Our target was the 30S ribosomal protein S17e from Nitrososphaerota, a component of the small ribosomal subunit. The site covered helical surface and adjoining loops, with a hydrophobic patch flanked by charged side chains.

Here is the target sequence: MKRVWRLSTQVLENNQSLFSTDYEENKKVLAAVSEISSKKLRNQIAGCITKIKNNEQKALLVSQTTKSSTTSEVQTSDESD

And here is the starting binder, a nanobody of 120 residues: QVQLQESGGGLVQPGGSLRLSCAASGSISSFDLIGWYRQDPGKGRELVALIISGGKDRYAGSVKGRFTISRDNAKNTVYLEMSSLKPEDTAVYYCNAIREVSDDYIERFWGQGTQVTVSS

Predicted complex (target, then binder):
Amino acid sequence: MKRVWRLSTQVLENNQSLFSTDYEENKKVLAAVSEISSKKLRNQIAGCITKIKNNEQKALLVSQTTKSSTTSEVQTSDESD
Amino acid sequence: QVQLQESGGGLVQPGGSLRLSCAASGSISSFDLIGWYRQDPGKGRELVALIISGGKDRYAGSVKGRFTISRDNAKNTVYLEMSSLKPEDTAVYYCNAIREVSDDYIERFWGQGTQVTVSS
Repeated sequence: MKRVWRLSTQVLENNQSLFSTDYEENKKVLAAVSEISSKKLRNQIAGCITKIKNNEQKALLVSQTTKSSTTSEVQTSDESD
Repeated sequence: QVQLQESGGGLVQPGGSLRLSCAASGSISSFDLIGWYRQDPGKGRELVALIISGGKDRYAGSVKGRFTISRDNAKNTVYLEMSSLKPEDTAVYYCNAIREVSDDYIERFWGQGTQVTVSS
């Protein structure tokens, strides 16, 4: 549903440092920074935010590994790209 | 019905420190979330610091490293320790407590606010 994505990105735009990769904590932070009363919608948005944060963390780690590594034993998809 | 009362605001020079207090009329251990917000005239309230029950404290990027939130459950009091204050920290500071009552209802309690002015 595009509404969940739009709300998730809007919430993150002004609150980046308050959210993390912890879904349970992100649900609570969302309640603090929004006026969304529906638990189902809050859970959907918190899940989306958590996924975004996880993807950002993975992208950062890949960038750091690629930049600093010439290893022969990488089990990632780096070689396929 | 829980009442929150802030205190400790005032006028301070840049680089100074203040400690805000938020006294609750009931047990603060029952809340899922307790936080400090601030508001400039004509703007919405900004979350500054948050205690998550059972989780880690969270801070807005603009205050990280300068502000510390804490609580004393025995005294039913929440604190905001502010250091290295800047003119842009000038605002009315509000204490807020949040408790999830049901799937579609969240109780939110606000204090009346305390003015912090950082000016040379």

Residues are numbered sequentially along each chain, not by an antibody scheme. Every structure and every verdict on binding here came from computation, not from experiment.

In the starting model, binder L47, L50 and I98 covered the patch formed by target L18, V29, A32 and V33. On one side, R58 in the binder's CDR2 loop paired with target E25. On the other, E100 in CDR3 paired with target K39 and R42. This design was our first reference, the running best on which each trial was built and against which it was judged.

The first trial, G55->K/R58->Y/R108->Q, gave a poorer predicted binder. Binder R58 had formed a salt bridge with target E25 and a hydrogen bond with S20, whereas the neutral tyrosine simply rested against target L18. Glutamine at 108 lost the arginine's hydrogen bonds to the target backbone at A31 and S34, and lysine at 55 only grazed target E25. The pose also shifted, drawing binder L47 off the hydrophobic patch.

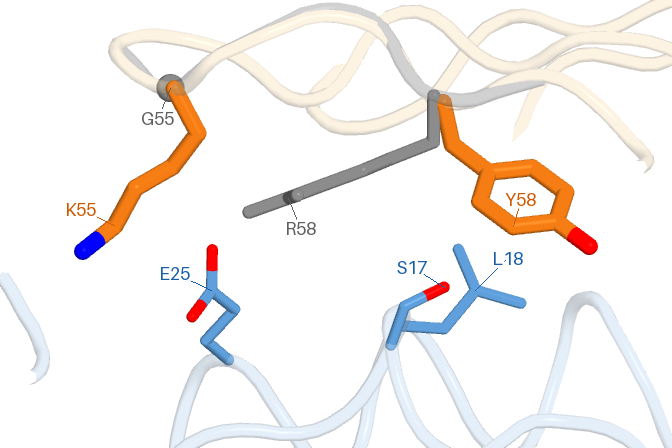
R58->Y and G55->K near target S17, L18 and E25, with the old binder laid onto the new pose, old side chains in gray, new ones in orange and target residues in blue. Each close-up shows one of several predicted models, with close polar atoms joined by dashes; the discussion ignores those that don't recur across predictions.

In trial 2, R58->Y/D104->T/R108->H was far inferior by the score. The nanobody could not be placed reliably, so there were no new contacts to read. The same two arginines had gone, suggesting that at least one helped to anchor it.

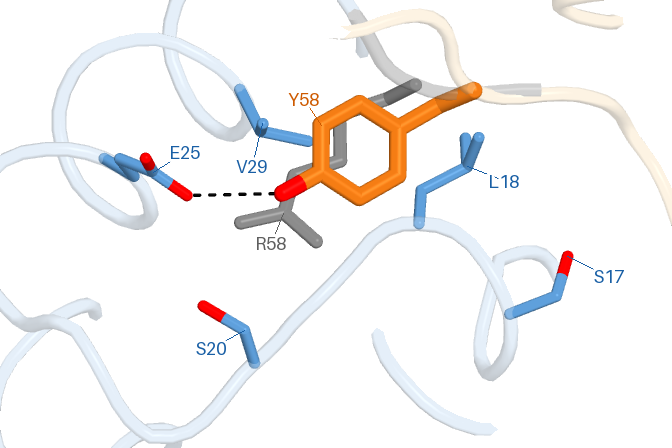
R58->Y among target S17, L18, S20, E25 and V29.

Trial 3, G55->N/R58->K/D103->P, left predicted binding about the same. Lysine at 58 kept the salt bridge to target E25 and exchanged the hydrogen bond with S20 for packing against L18. Binder K56 also paired with target E25, while proline at 103 loosened the contact with target K39 and asparagine at 55 made no lasting contact. Gains and losses may have cancelled, and the reference stayed.

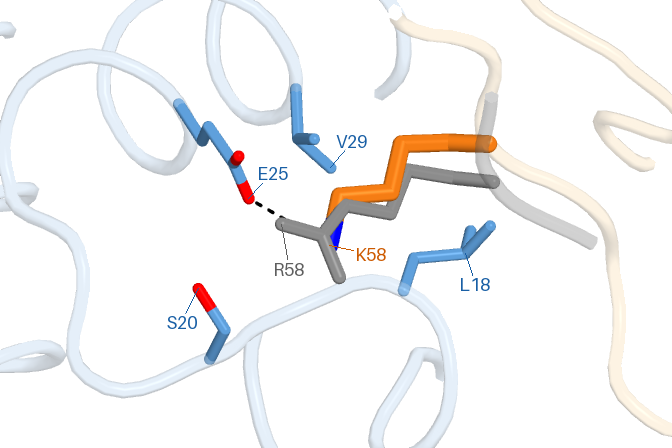
R58->K beside target L18, S20, E25 and V29.

Next came S53->G/R108->K, which was predicted to destabilize the complex. Lysine at 108 preserved the hydrogen bonds to target A31 and S34 and even added a salt bridge with E35. However, position 53 lost its backbone hydrogen bond to target K28, and binder L50 slipped off target A32. A flexible glycine may have loosened CDR2, although the trial did not separate the two substitutions.

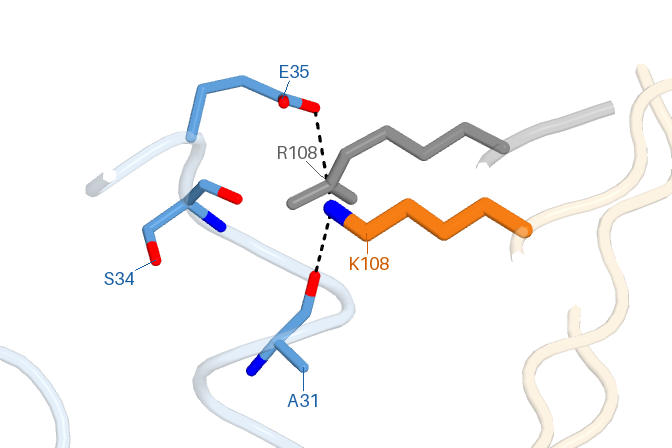
R108->K with target A31, S34 and E35.

With L33->Y/S53->D/D103->W, trial 5 produced a much poorer predicted binder. No dependable pose emerged. Binder L33 had lain against target K28, and binder D103 against target K39, so bulky aromatic rings may have been hard to fit at either place.

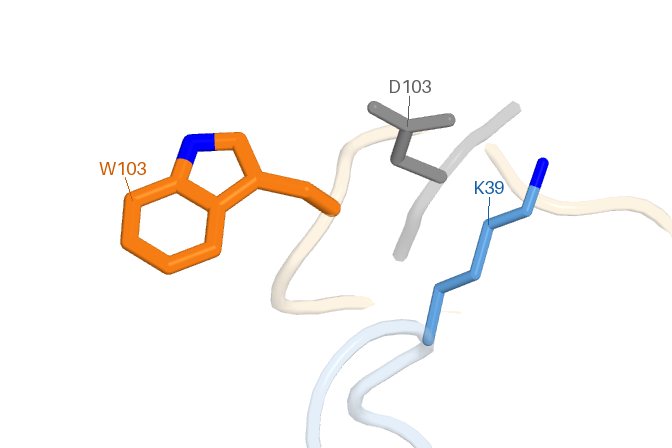
D103->W next to target K39.

Trial 6, G55->N/I106->L, was superior by the score. Leucine lay against target R42 as isoleucine had, and the asparagine had no stable partner. Binder K56 traded its backbone hydrogen bond to target E25 for a salt bridge, while the links from binder R58 to target S20 and from binder E100 to target R42 disappeared. These contacts did not clearly explain the gain. Both substitutions were carried forward in the new reference.

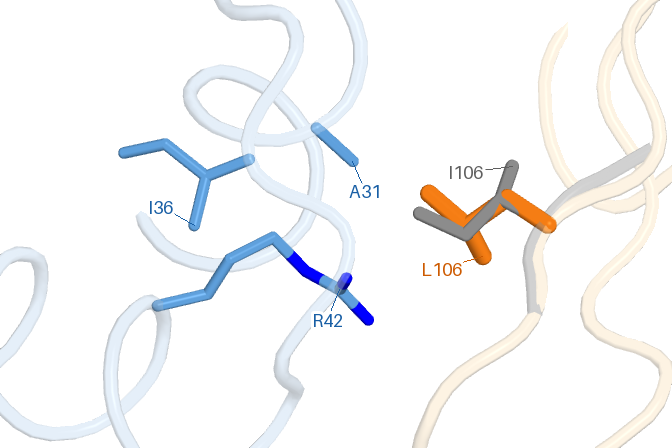
I106->L near target A31, I36 and R42.

On that background, Y59->H/D104->L/Y105->I made a poorer predicted binder. Histidine at 59 retained the hydrogen bond to target S17, which used the binder's backbone, and positions 104 and 105 remained at the fringe near target S37. Their neighbour, binder D103, lost a salt bridge that it made with target K39 in the reference, so the cost may have come from disturbing CDR3.

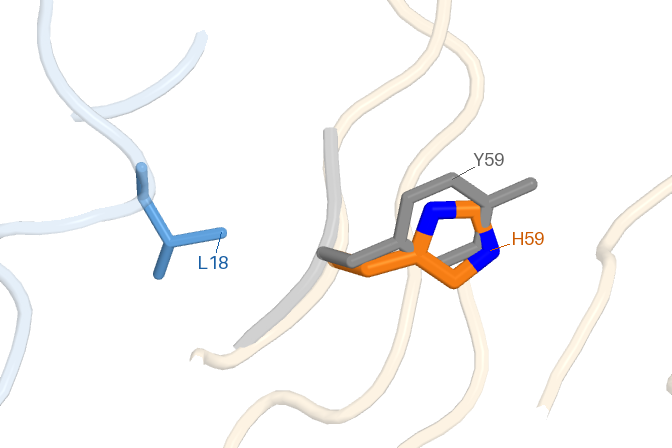
Y59->H beside target L18.

In trial 8, I98->L/D104->Y/R108->P was predicted to destabilize the complex greatly. The variant had no trustworthy placement. Proline could not supply the hydrogen bonds that binder R108 had donated to the target backbone, and it may have bent the loop too. Reshaping binder I98, which had sat on target A32, could also have contributed.

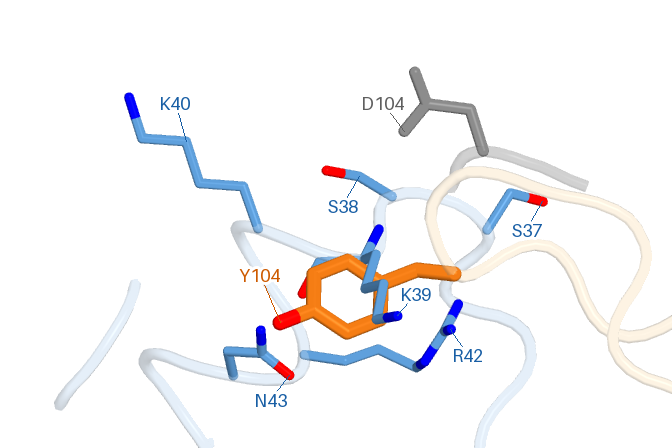
D104->Y near target S37, S38, K39 and R42, with the variant laid onto the earlier design's pose.

Trial 9 combined L50->F/Y59->I/R108->T and was far inferior by the score. Again the pose was uncertain. Binder L50 had fitted against target V29 and A32, where a phenyl ring may have been too large, and threonine was probably too short to reach the backbone groups that arginine had held.

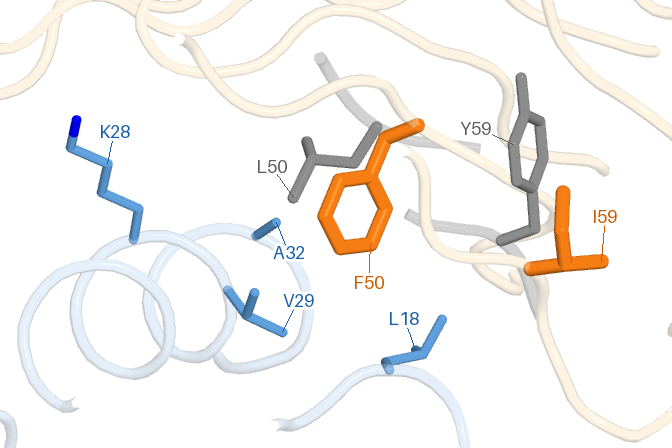
L50->F and Y59->I with target L18, K28, V29 and A32.

Then L33->F/D104->S/Y105->F yielded a much poorer predicted binder. Phenylalanine at 33 kept the contact with target K28 and extended it to A31, while positions 104 and 105 still only brushed target S37. Nothing in these contacts accounted for so large a drop.

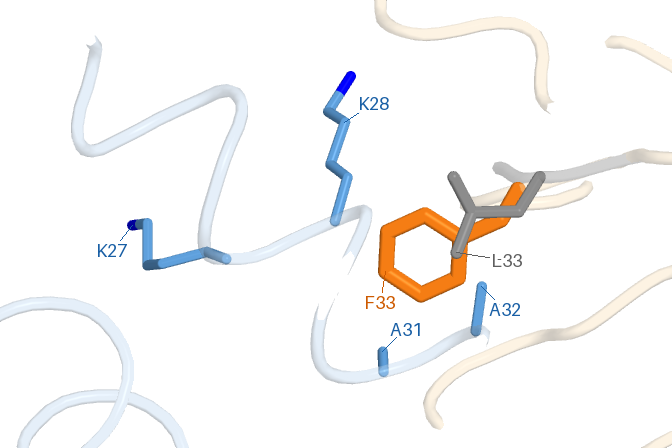
L33->F among target K27, K28, A31 and A32.

Trial 11, L33->I/K56->D/D103->S, was predicted to destabilize the complex. Charge offered a likely reason. Aspartate at 56 put a negative group beside target E25, where lysine had formed a salt bridge. Serine at 103 gave up the salt bridge, packing and backbone hydrogen bond with target K39. Isoleucine at 33, meanwhile, still lay against target K28.

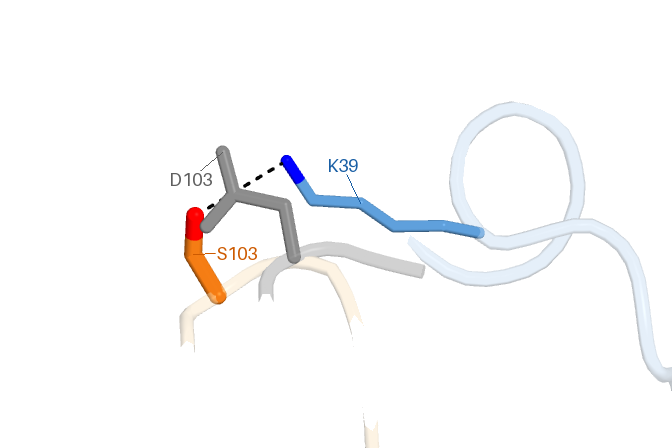
D103->S near target K39, with the old binder laid onto the new pose.

For S53->D/D57->N, in trial 12, the score was essentially unchanged. Aspartate at 53 turned a glancing contact with target K28 into packing and a salt bridge, but binder R58 came away from target L18. Position 57 had no consistent contact before or after. The new charge pair may have done little more than repay the cost of shedding water, and neither substitution was kept.

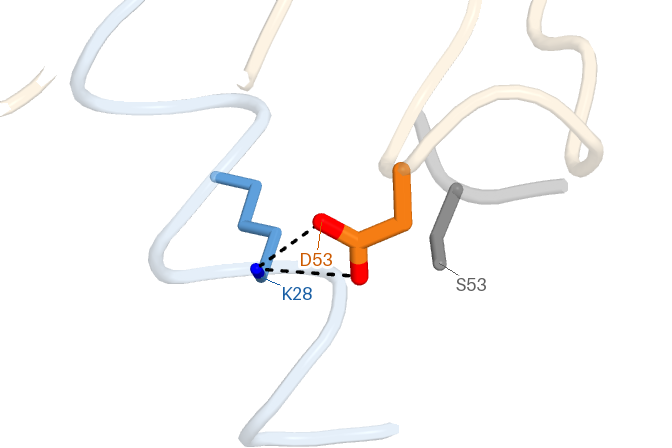
S53->D beside target K28.

Trial 13, D57->N/R58->K/D103->P, gave a better predicted binder. Lysine at 58 kept the salt bridge with target E25 and packed against both L18 and E25, and binder I52 gained a backbone hydrogen bond to target K28. Proline at 103 retained only the packing on target K39, though it may have stiffened the loop, and position 57 still had no regular partner. Each substitution had appeared earlier in a neutral trial, so the benefit seemed to depend on context. All three entered the reference.

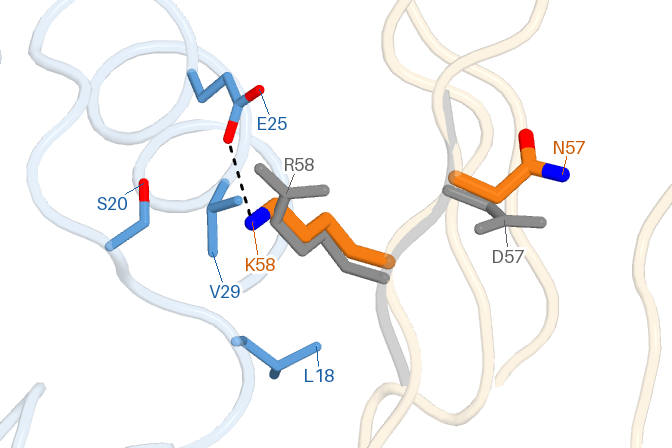
R58->K and D57->N with target L18, S20, E25 and V29.

From there, L50->F/K58->Q/P103->E proved far inferior by the score. No convincing complex was modelled. Glutamine removed a positive charge facing target E25, and phenylalanine may again have crowded target V29 and A32, but their separate effects were unknown.

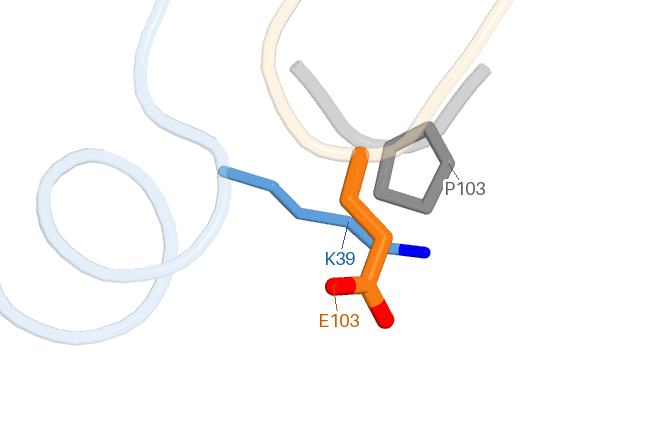
P103->E next to target K39.

In trial 15, S53->K/K58->R/L106->P was predicted to destabilize the complex severely. Arginine at 58 still paired with target E25. Proline at 106, however, lost the packing on target R42, and binder E100 and D104 both let go of target K39, which suggested a distorted CDR3. Lysine at 53 found no lasting partner, and binder I52 lost its hydrogen bond to target K28. New contacts, from binder D32 to target K28 and from binder P103 to target R42, evidently did not compensate.

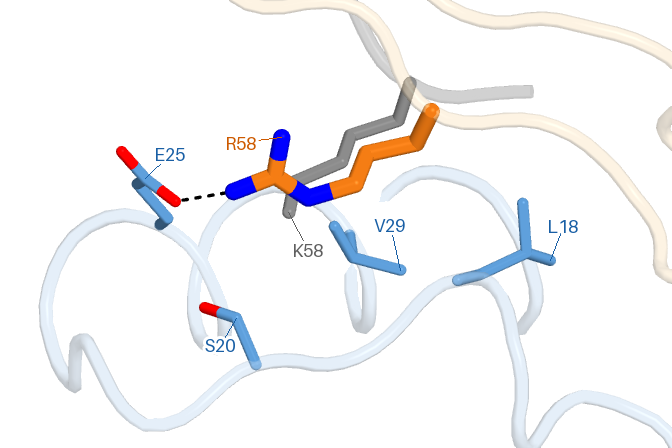
K58->R among target L18, S20, E25 and V29.

With L50->F/K56->N/I98->V, we had a much poorer predicted binder. Its position on the target could not be settled. Both leucine and isoleucine had packed against target A32, so enlarging one and shortening the other may have spoiled the fit, while asparagine removed a charged partner of target E25.

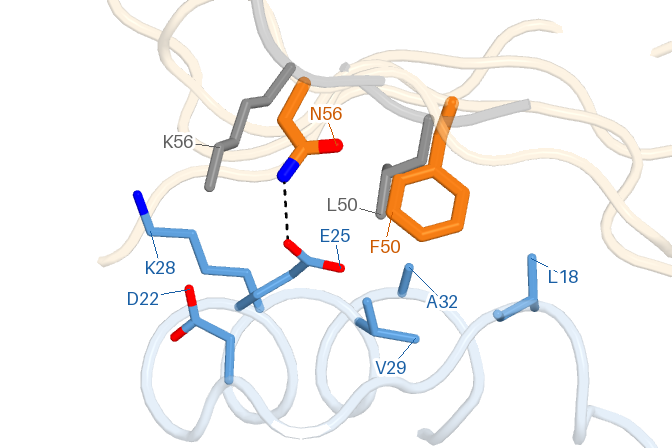
L50->F and K56->N near target E25, K28, V29 and A32.

Trial 17, E100->R/P103->D/R108->H, was inferior by the score. Arginine at 100 replaced a salt bridge to target K39 with a like charge near R42, and histidine at 108 lost the hydrogen bonds to target A31 and S34. Aspartate at 103 paired with target K39 and made a backbone hydrogen bond to R42, but apparently that was not enough.

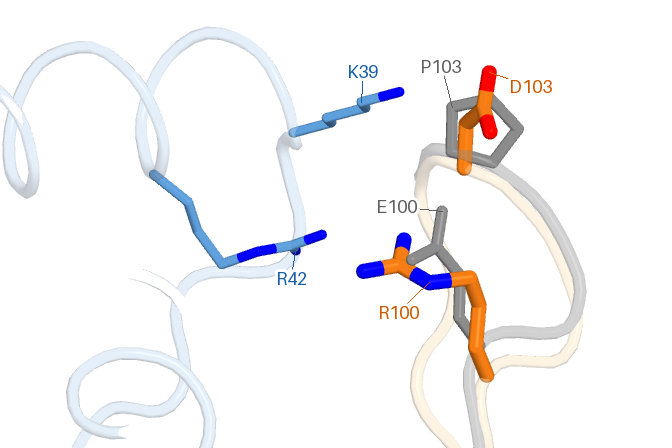
P103->D and E100->R with target K39 and R42.

The best design overall was therefore the one from trial 13, carrying G55->N/D57->N/R58->K/D103->P/I106->L. It was a far better predicted binder than the starting nanobody, although its interface was modelled with only moderate confidence.

Here is its sequence: QVQLQESGGGLVQPGGSLRLSCAASGSISSFDLIGWYRQDPGKGRELVALIISGNKNKYAGSVKGRFTISRDNAKNTVYLEMSSLKPEDTAVYYCNAIREVSPDYLERFWGQGTQVTVSS

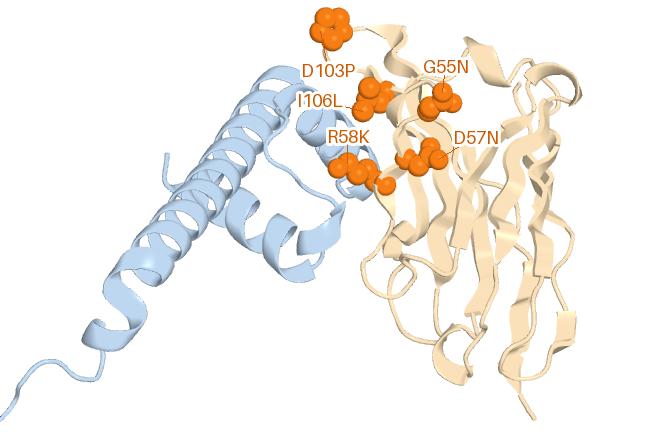
The whole final complex, with the target in pale blue, the binder in pale orange and the side chains that differ from the start as orange spheres.

So what did this target want from a binder? Substitutions always came in groups, so the lessons for single positions are inferences. At the centre, the predictions favored aliphatic side chains: binder L47, L50 and I98 over target L18, V29, A32 and V33, with binder L33 and I52 against target K28. They also favored keeping the hydrogen bonds from binder Y37 and R108 to the target backbone. Y37 was never varied, but every trial that replaced R108 fared worse.

At the edges, the predictions favored complementary charges, with binder K56 and K58 facing target E25 and binder E100 facing target K39. Binder P103 and L106 added nonpolar packing against target K39 and R42, respectively. The changes to avoid, by these same predictions, were aromatic rings at binder positions 33 and 50, charge reversals at 56 and 100, loss of the aspartate at 104, and proline at 106 or 108.